# Side-chain replacements in a minibinder against a DUF3168 protein

The target was a bacterial DUF3168 domain-containing protein: MIIRKIPMDAIQKGVFSILSTKQSTPVYDDVPSVMYDEDGNPILDEDENPIPVRLPYITLGAFTCKPSGNKTVDMSEISQQIHIWSDYSGKTEVNGIANDITAVLTSWPIDLSADGFEVMSQDVDFFEAFASKNDGYHGVLTFVSKIQNIGA

The starting design was a 67-residue minibinder: SRYFKSPLSQRDLVRFMRAITELGGRDLYAAFARQNSIDDFLDWLYDNGYYDEYDELSDVYQELLAR

In silico complex, binder last:
């Protein structure tokens, strides 16, 4: 008899880590209103005003989890949206970042073995970019993975 | 919460997100991203005085549900 374990926290941490280390656009879990240094202090301009959060950036968004195992194999299909926010006057920046994310997520296996999971497949399902109100662009990239609970 | 309950297909969820972003940009999307469902987001819009957004996004959601 197998015990089910949902890999959503593990895969999000894995995706956050690989994107934060393998490409240069900042990745946020919770987007701050201002920029912070490594010590958690607001970064100030020459007039000692906090600097607003800079674009572009990536955020990790909504995800779904669908069971795909059987009586002896605990497997989940995870679909996770990755969001790109750009203030560039055309789609070149958002498309370039989407290409960088796709390259990372299709080239670098995510290792979840410390959490008791194995990533059996990982791929990018689709990408769409659209204009945002007041300028800039919003990209949505869907990352799909199939993850087995291996019991660590 | 990051776990998000939706009756929409992934494609239709992205179309709803597009409607949010085109209507209210990053700030409106951030409000959506904090919700656990589309219904919770629509309630939040109404409760916080975003009546035009509520009307427009409710219509989009109902159209997508009918597909």
């Amino acid at each position: 008899m197998i015990i089910r374990k949902i890999p959503m926290d593990a895969i999000q941490k894995g995706v956050f880590s690989i994107l934060s280390t393998k490409q240069s656009t900042p990745v946020y879990d919770d987007v701050p209103s201002v920029m912070y240094d490594e010590d958690g202090n607001p970064i100030l301009d020459e007039d000692e005003n906090p600097i607003p959060v800079r674009l572009p950036y990536i955020t990790l968004g909504a995800f779904t989890c669908k069971p795909s195992g059987n009586k002896t194999v605990d497997m989940s299909e995870i679909s996770q949206q990755i969001h790109i926010w750009s203030d560039y006057s055309g789609k070149t920046e958002v498309n370039g970042i989407a290409n960088d994310i796709t390259a990372v997520l299709t080239s670098w296996p995510i290792d979840l073995s410390a959490d008791g999971f194995e990533v059996m497949s990982q791929d990018v399902d689709f990408f769409e970019a659209f204009a945002s109100k007041n300028d800039g662009y919003h990209g949505v990239l869907t990352f799909v993975s199939k993850i087995q609970n291996i019991g660590a | 919460s990051r776990y998000f309950k939706s009756p929409l297909s992934q494609r239709d969820l992205v179309r709803f997100m597009r409607a949010i972003t085109e209507l209210g940009g990053r700030d409106l999307y951030a409000a959506f991203a904090r919700q656990n469902s589309i219904d919770d987001f629509l309630d939040w819009l109404y409760d916080n005085g975003y009546y035009d957004e509520y009307d427009e996004l409710s219509d989009v959601y109902q159209e997508l549900l009918a597909r």

The site lay mainly on the target's β-strands and adjoining loops. From the binder's first helix, Q10 hydrogen-bonded to target S79, V14 rested on F126 and V140, R18 formed a salt bridge with E128, and T21 sat against F130, S132 and H138. From the second helix, R26 and Y29 met the surface around target W85.

All structures were computed, and changes in binding reflect how a predictive model rated each variant's interface, with nothing measured. Each mutant was built on, and compared with, the best design so far, called the parent.

## A30R

The replacement A30R was predicted to improve binding. Alanine, in the binder's second helix, had made no lasting contact, whereas the longer arginine reached target V31 and hydrogen-bonded to its backbone. Binder R26 also gained hydrogen bonds to target S132 and D135, so the benefit may have been partly indirect. This mutant became the parent.

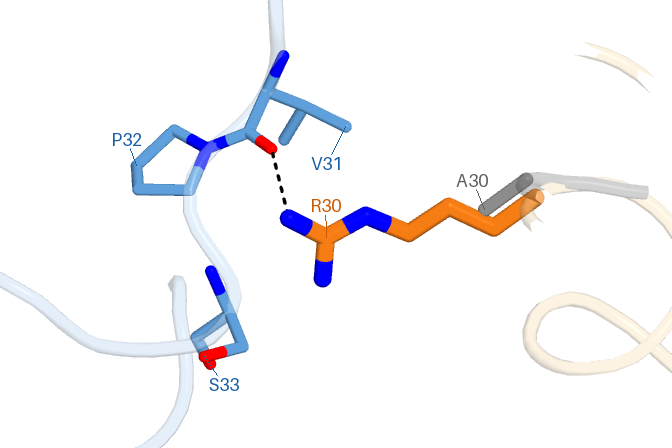
A30R, with the old side chain in gray, the new one in orange and target residues V31, P32 and S33 in blue. Throughout, dashed lines are the polar contacts of just the one model drawn; the text follows the consensus of the predictions, so the two can differ.

## Q10L

With Q10L, the modelled interaction got weaker. Glutamine, in the first helix, had hydrogen-bonded to target T64 and Q81. Leucine lay against T64 and S79 but could bond to Q81 only through its backbone. Losing the side-chain amide probably mattered in this parent, although the binder's N-terminal loop also lost contacts. Glutamine was retained.

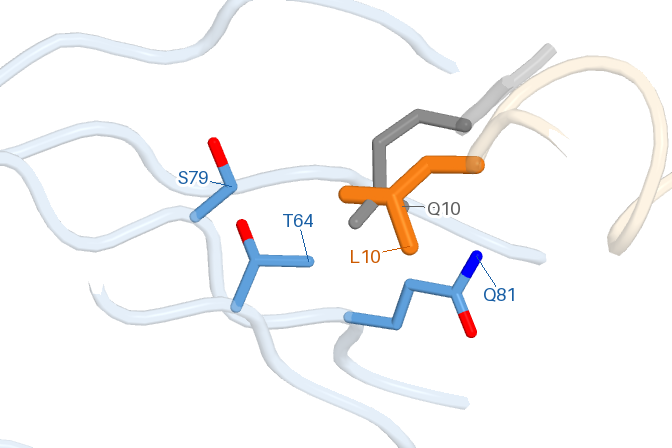
Q10L beside target T64, S79 and Q81.

## T21N

T21N scored far below the parent and was discarded. Threonine, late in the first helix, had nestled among target W85, F130, S132 and H138, hydrogen-bonding to H138 and, backbone to backbone, to K133. The mutant could not be placed reliably on the target. Asparagine is also polar but lacks threonine's methyl group and branched shape, which this aromatic niche may have required.

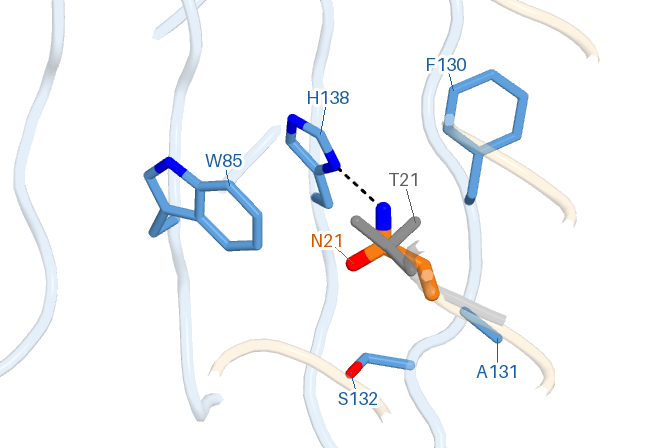
T21N among target W85, F130, S132 and H138.

## F4I, Q10Y and R18H

Together, F4I, Q10Y and R18H were predicted to impair binding severely. In the N-terminal loop, I4 lost phenylalanine's contact with target A62. Y10 extended to target F126 and T142, while H18 lay on F130, H138 and V140 but gave up the salt bridge to E128. The added packing apparently did not repay these losses, though no single replacement could be blamed. None was kept.

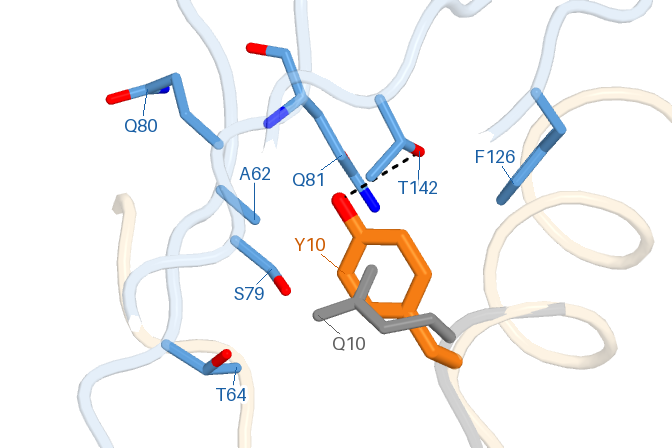
Q10Y near target S79, Q81, F126 and T142.

## R26L

The modelled interaction became much weaker with R26L. Arginine, at the start of the second helix, had lain along target L55 and W85, formed a salt bridge with D135 and taken part in hydrogen bonds with S132 and D135. Leucine preserved only the W85 contact. The position therefore seemed to need both a long aliphatic stem and a charged tip, and arginine stayed.

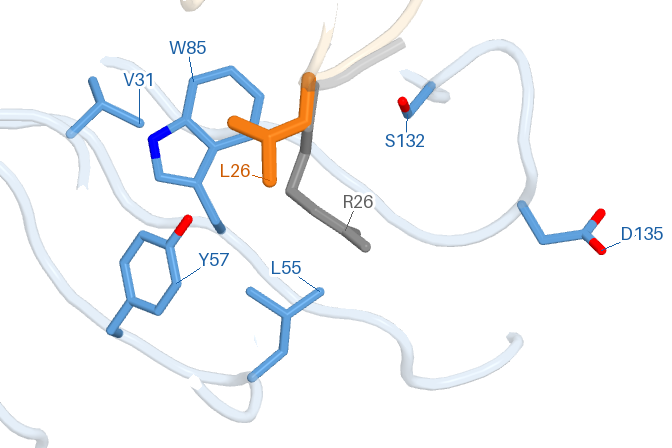
R26L with target L55, W85, S132 and D135.

## V14L, L23N and G24A

The mutant carrying V14L, L23N and G24A scored well below the parent and was dropped. L14 met the same target residues as valine, F126 and V140. At the end of the first helix, N23 gained a backbone hydrogen bond to target K133, which A24, like glycine, only grazed. Binder S1 and Y3 left target F63, and Q10 lost its bond to Q81, but the contacts did not reveal which replacement was responsible.

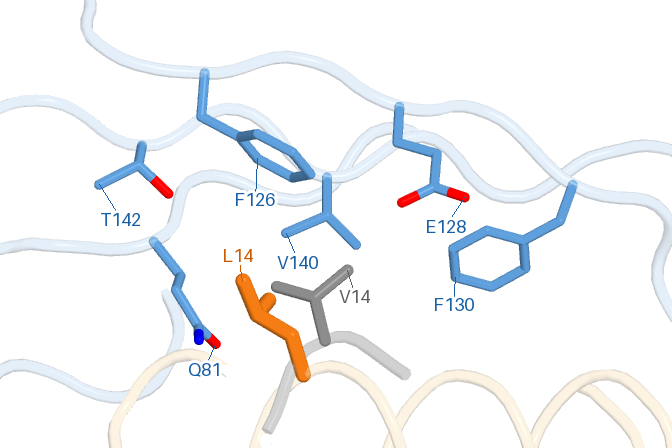
V14L against target F126 and V140.

## G24W, Y29T and R30S

Combining G24W, Y29T and R30S greatly weakened the modelled interaction, and the parent stood. No dependable bound arrangement emerged. Binder Y29 had covered target H83, W85 and H138, and R30 had reached V31, so shortening both plausibly stripped the second helix of support. Tryptophan in place of the helix-ending glycine could also have disturbed the turn.

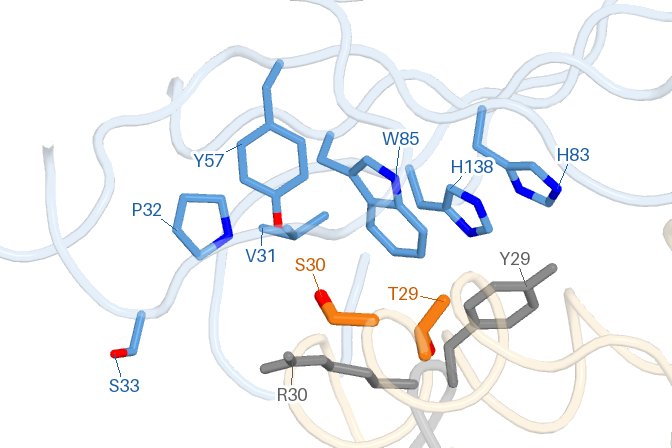
Y29T and R30S near target V31, H83, W85 and H138.

## E22L

E22L was predicted to impair binding. Glutamate, in the first helix, had only brushed target F130, A131 and K133, and leucine settled against A131. However, binder R18 lost its salt bridge to target E128, and R26 lost hydrogen bonds to S132 and D135. A small hydrophobic gain at the rim seemed to come at the expense of polar contacts elsewhere, and the replacement was not adopted.

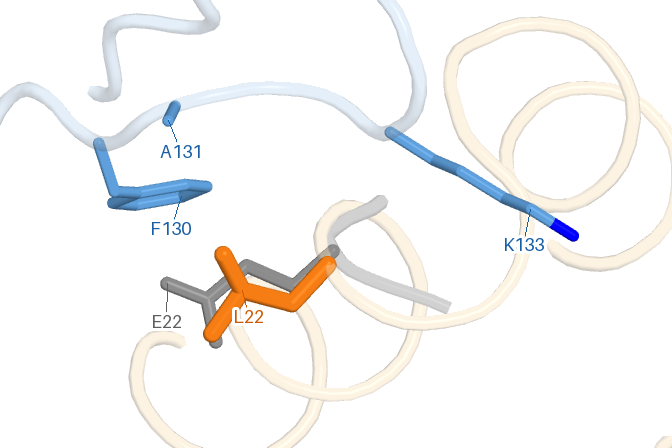
E22L beside target F130, A131 and K133.

## M17E

The modelled interaction got stronger with M17E. Methionine, midway along the first helix, had rested on target Q81 and H83, whereas glutamate hydrogen-bonded to Q81. Binder Q10 also rearranged, exchanging its bond to target T64 for one to the S79 backbone. This polar patch probably suited a hydrogen-bond acceptor better than a nonpolar chain. The mutant, carrying A30R and M17E, became the parent.

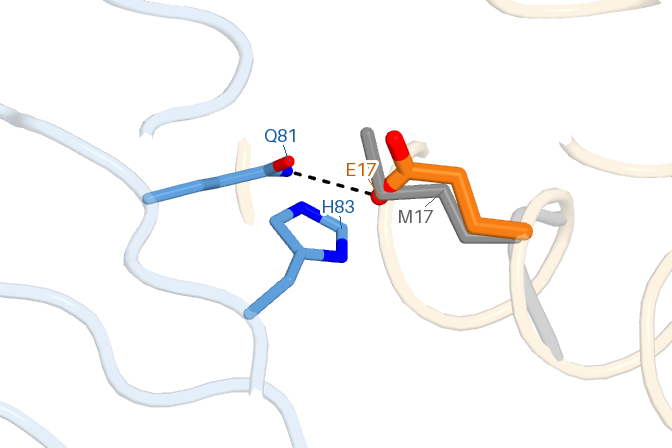
M17E next to target Q81 and H83.

## Q10L, Q35F and Q62E

Q10L, Q35F and Q62E together scored above the parent, and all were carried forward. L10 traded glutamine's hydrogen bonds for packing against target A62, F63, S79 and Q81. Binder positions 35, in a loop, and 62, in the fourth helix, made no sustained target contact before or after.

Q10L alone had scored below an earlier parent. With binder E17 now bonding to target Q81, glutamine may have become dispensable, but an indirect contribution from the other two replacements could not be excluded.

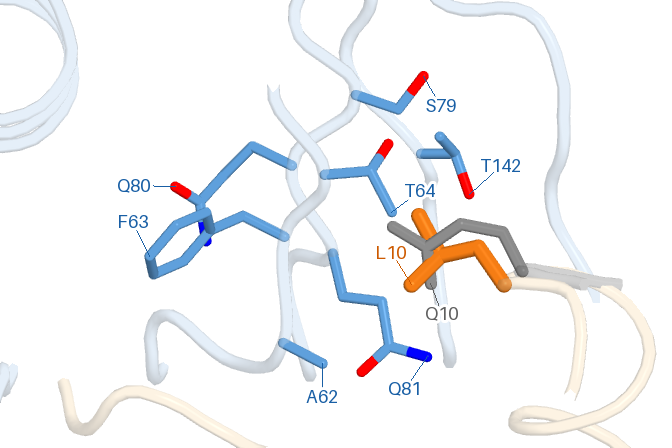
Q10L among target A62, F63, S79 and Q81.

## R18F

R18F weakened the modelled interaction. Phenylalanine spread from the first helix over target E128, A129, F130, H138 and V140, but could not reproduce arginine's salt bridge to E128. Binder T21 and R26 also lost contacts with target S132. As with the earlier histidine mutant, broader packing appeared to be a poor exchange for the charge pair, and arginine remained.

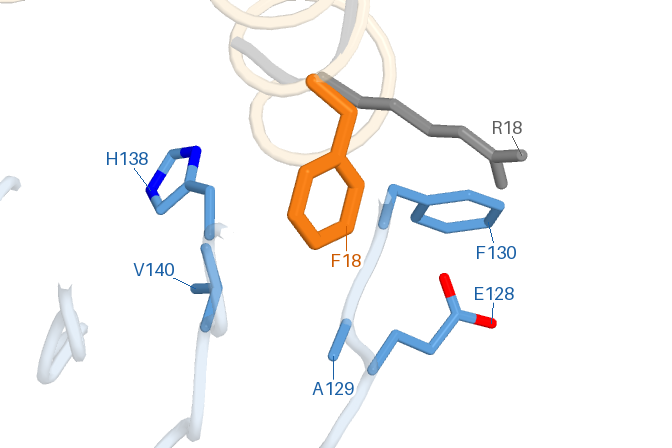
R18F over target E128, F130, H138 and V140.

## G24Q, G25Y and Y29S

A large loss of binding was predicted for G24Q, G25Y and Y29S, which were set aside. The mutant's position on the target was uncertain. Serine removed the ring that had lain on target H83, W85 and H138. The binder's glycines had formed a turn close to target K133, where larger residues might have caused strain or crowding. Either change could have accounted for the result.

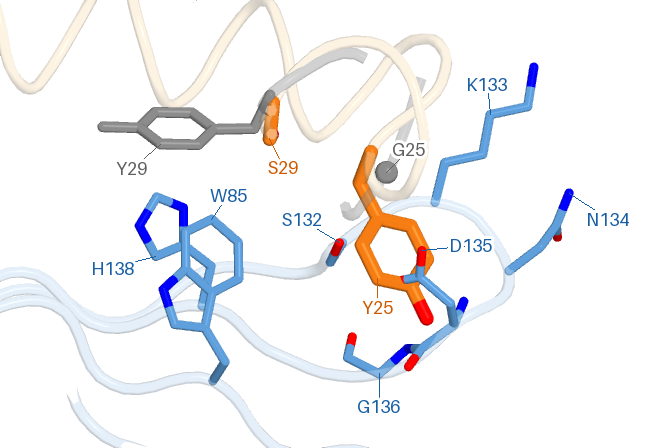
G25Y and Y29S, with the mutant laid onto the parent's pose, near target W85, S132, K133, D135 and H138.

## Y29F

Y29F scored about level with the parent, which was retained. Phenylalanine occupied the same surface of target H83, W85 and H138 as tyrosine. The hydroxyl thus seemed dispensable in this parent. Alongside the threonine and serine mutants, this suggested that the ring was the useful part of the side chain.

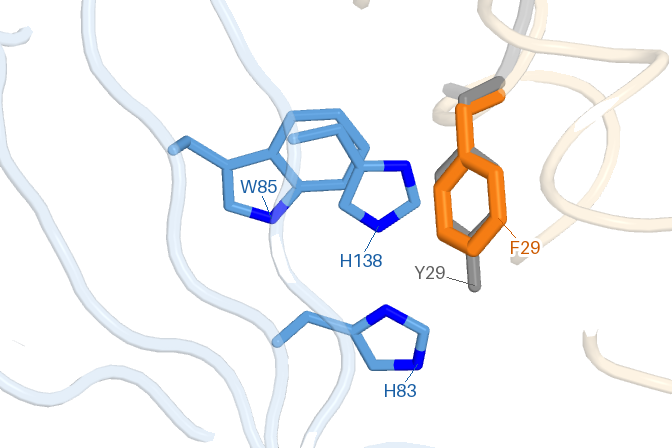
Y29F against target H83, W85 and H138.

## Y3W

The modelled interaction was essentially unchanged by Y3W. Tryptophan, in the N-terminal loop, kept tyrosine's contact with target F63 and also reached M8, while binder L10 lost touch with F63. This edge of the interface apparently accepted a larger ring without rewarding it, and tyrosine stayed.

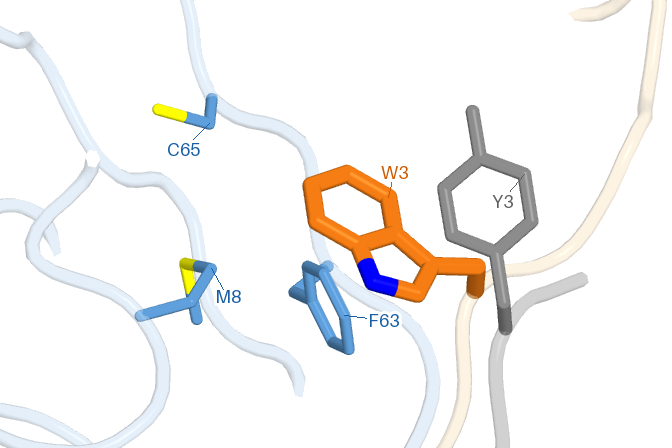
Y3W near target M8 and F63.

## S1A, R11M and T21E

With S1A, R11M and T21E, the mutant scored far below the parent and was not kept. A1 lost serine's hydrogen bond to target Q12 but gained contacts with L60 and F63, and M11 lay on F126 as arginine had. E21 still bonded to target H138 and K133 and added a bond to S132, while binder R26 lost its contact with L55. Placing a charge in threonine's aromatic niche may have been costly, though that replacement was not tested alone.

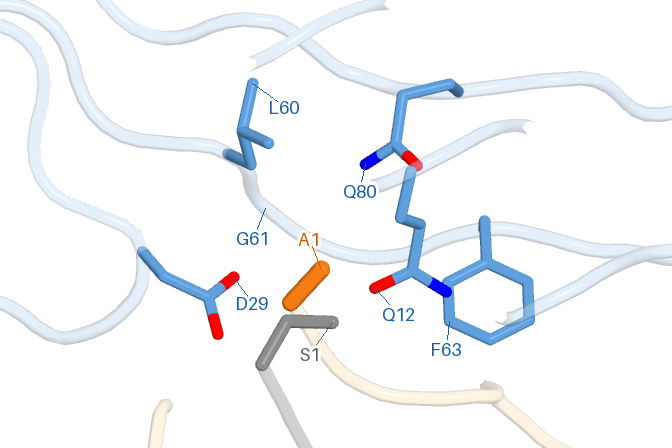
S1A near target Q12, D29, L60 and F63.

## L10F, R11A and V14L

L10F, R11A and V14L, all in the first helix, made the modelled interaction much weaker. F10 added contacts with target T64 and T142, A11 no longer reached F126, and L14 remained on F126 and V140. Crowding by the larger residues or the loss of arginine's packing could have been responsible. Both mutants containing V14L had fared badly, but neither isolated it. The parent was unchanged.

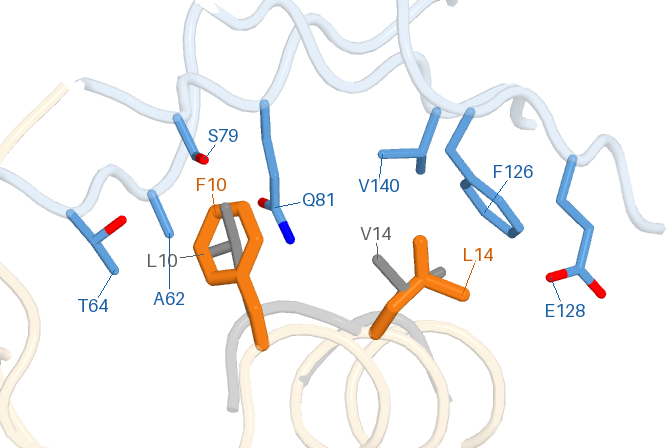
L10F and V14L facing target A62, T64, Q81, F126 and V140.

## S1H, T21V and G24Q

S1H, T21V and G24Q were predicted to impair binding substantially and were not adopted. H1 hydrogen-bonded to target Q12 and D29, and Q24 scarcely met K133. V21 preserved threonine's packing and backbone bond but, lacking a hydroxyl, lost the hydrogen bond to target H138. That loss was a plausible cause, as was replacing the glycine at the turn.

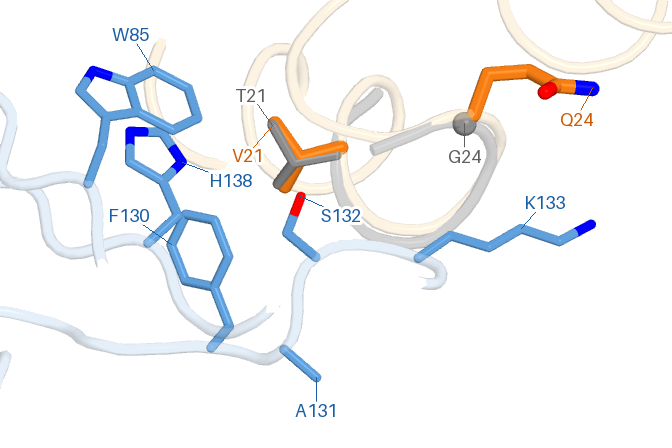
T21V and G24Q near target W85, S132, K133 and H138.

## The final design and the target's preferences

The best design carried Q10L, M17E, A30R, Q35F and Q62E. It scored far above the start, with a confidently predicted interface.

Its sequence was: SRYFKSPLSLRDLVRFERAITELGGRDLYRAFARFNSIDDFLDWLYDNGYYDEYDELSDVYEELLAR

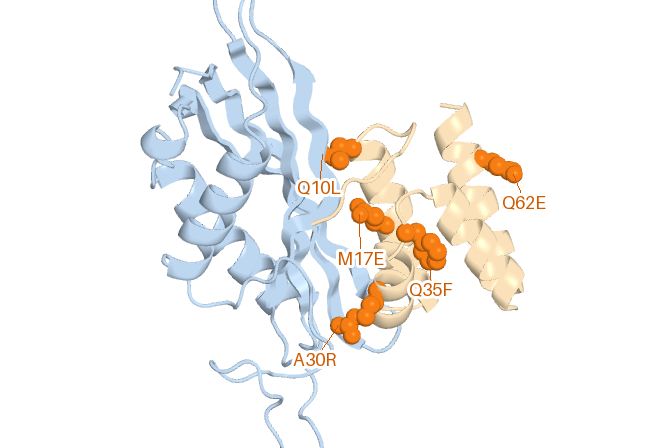
The final complex, with the target in pale blue, the binder in pale orange and side chains differing from the start as orange spheres.

The predictions favored a binder anchored by a few closely matched side chains. Binder position 21 was best served by threonine, compact enough for the aromatic niche and able to hydrogen-bond to target H138. Arginines at 18 and 26 combined packing with salt bridges to target E128 and D135. Position 29 appeared to need an aromatic ring, tyrosine or phenylalanine, over target H83, W85 and H138.

Glutamate at binder position 17 was favored opposite target Q81, while leucine at 10 was favored only in the company of E17, F35 and E62. Arginine at 30 improved the prediction, although its own contact did not persist in the final model. Binder R11 and V14 covered target F126, and position 3 accepted tyrosine or tryptophan against target F63.

The predictions argued against exchanging the salt bridges for hydrophobic bulk, replacing T21 or placing leucine at 22. Less certainly, because these replacements came only in combinations, they disfavored enlarging V14, putting an aromatic ring at 10, shrinking Y29 and replacing the glycines at 24 and 25.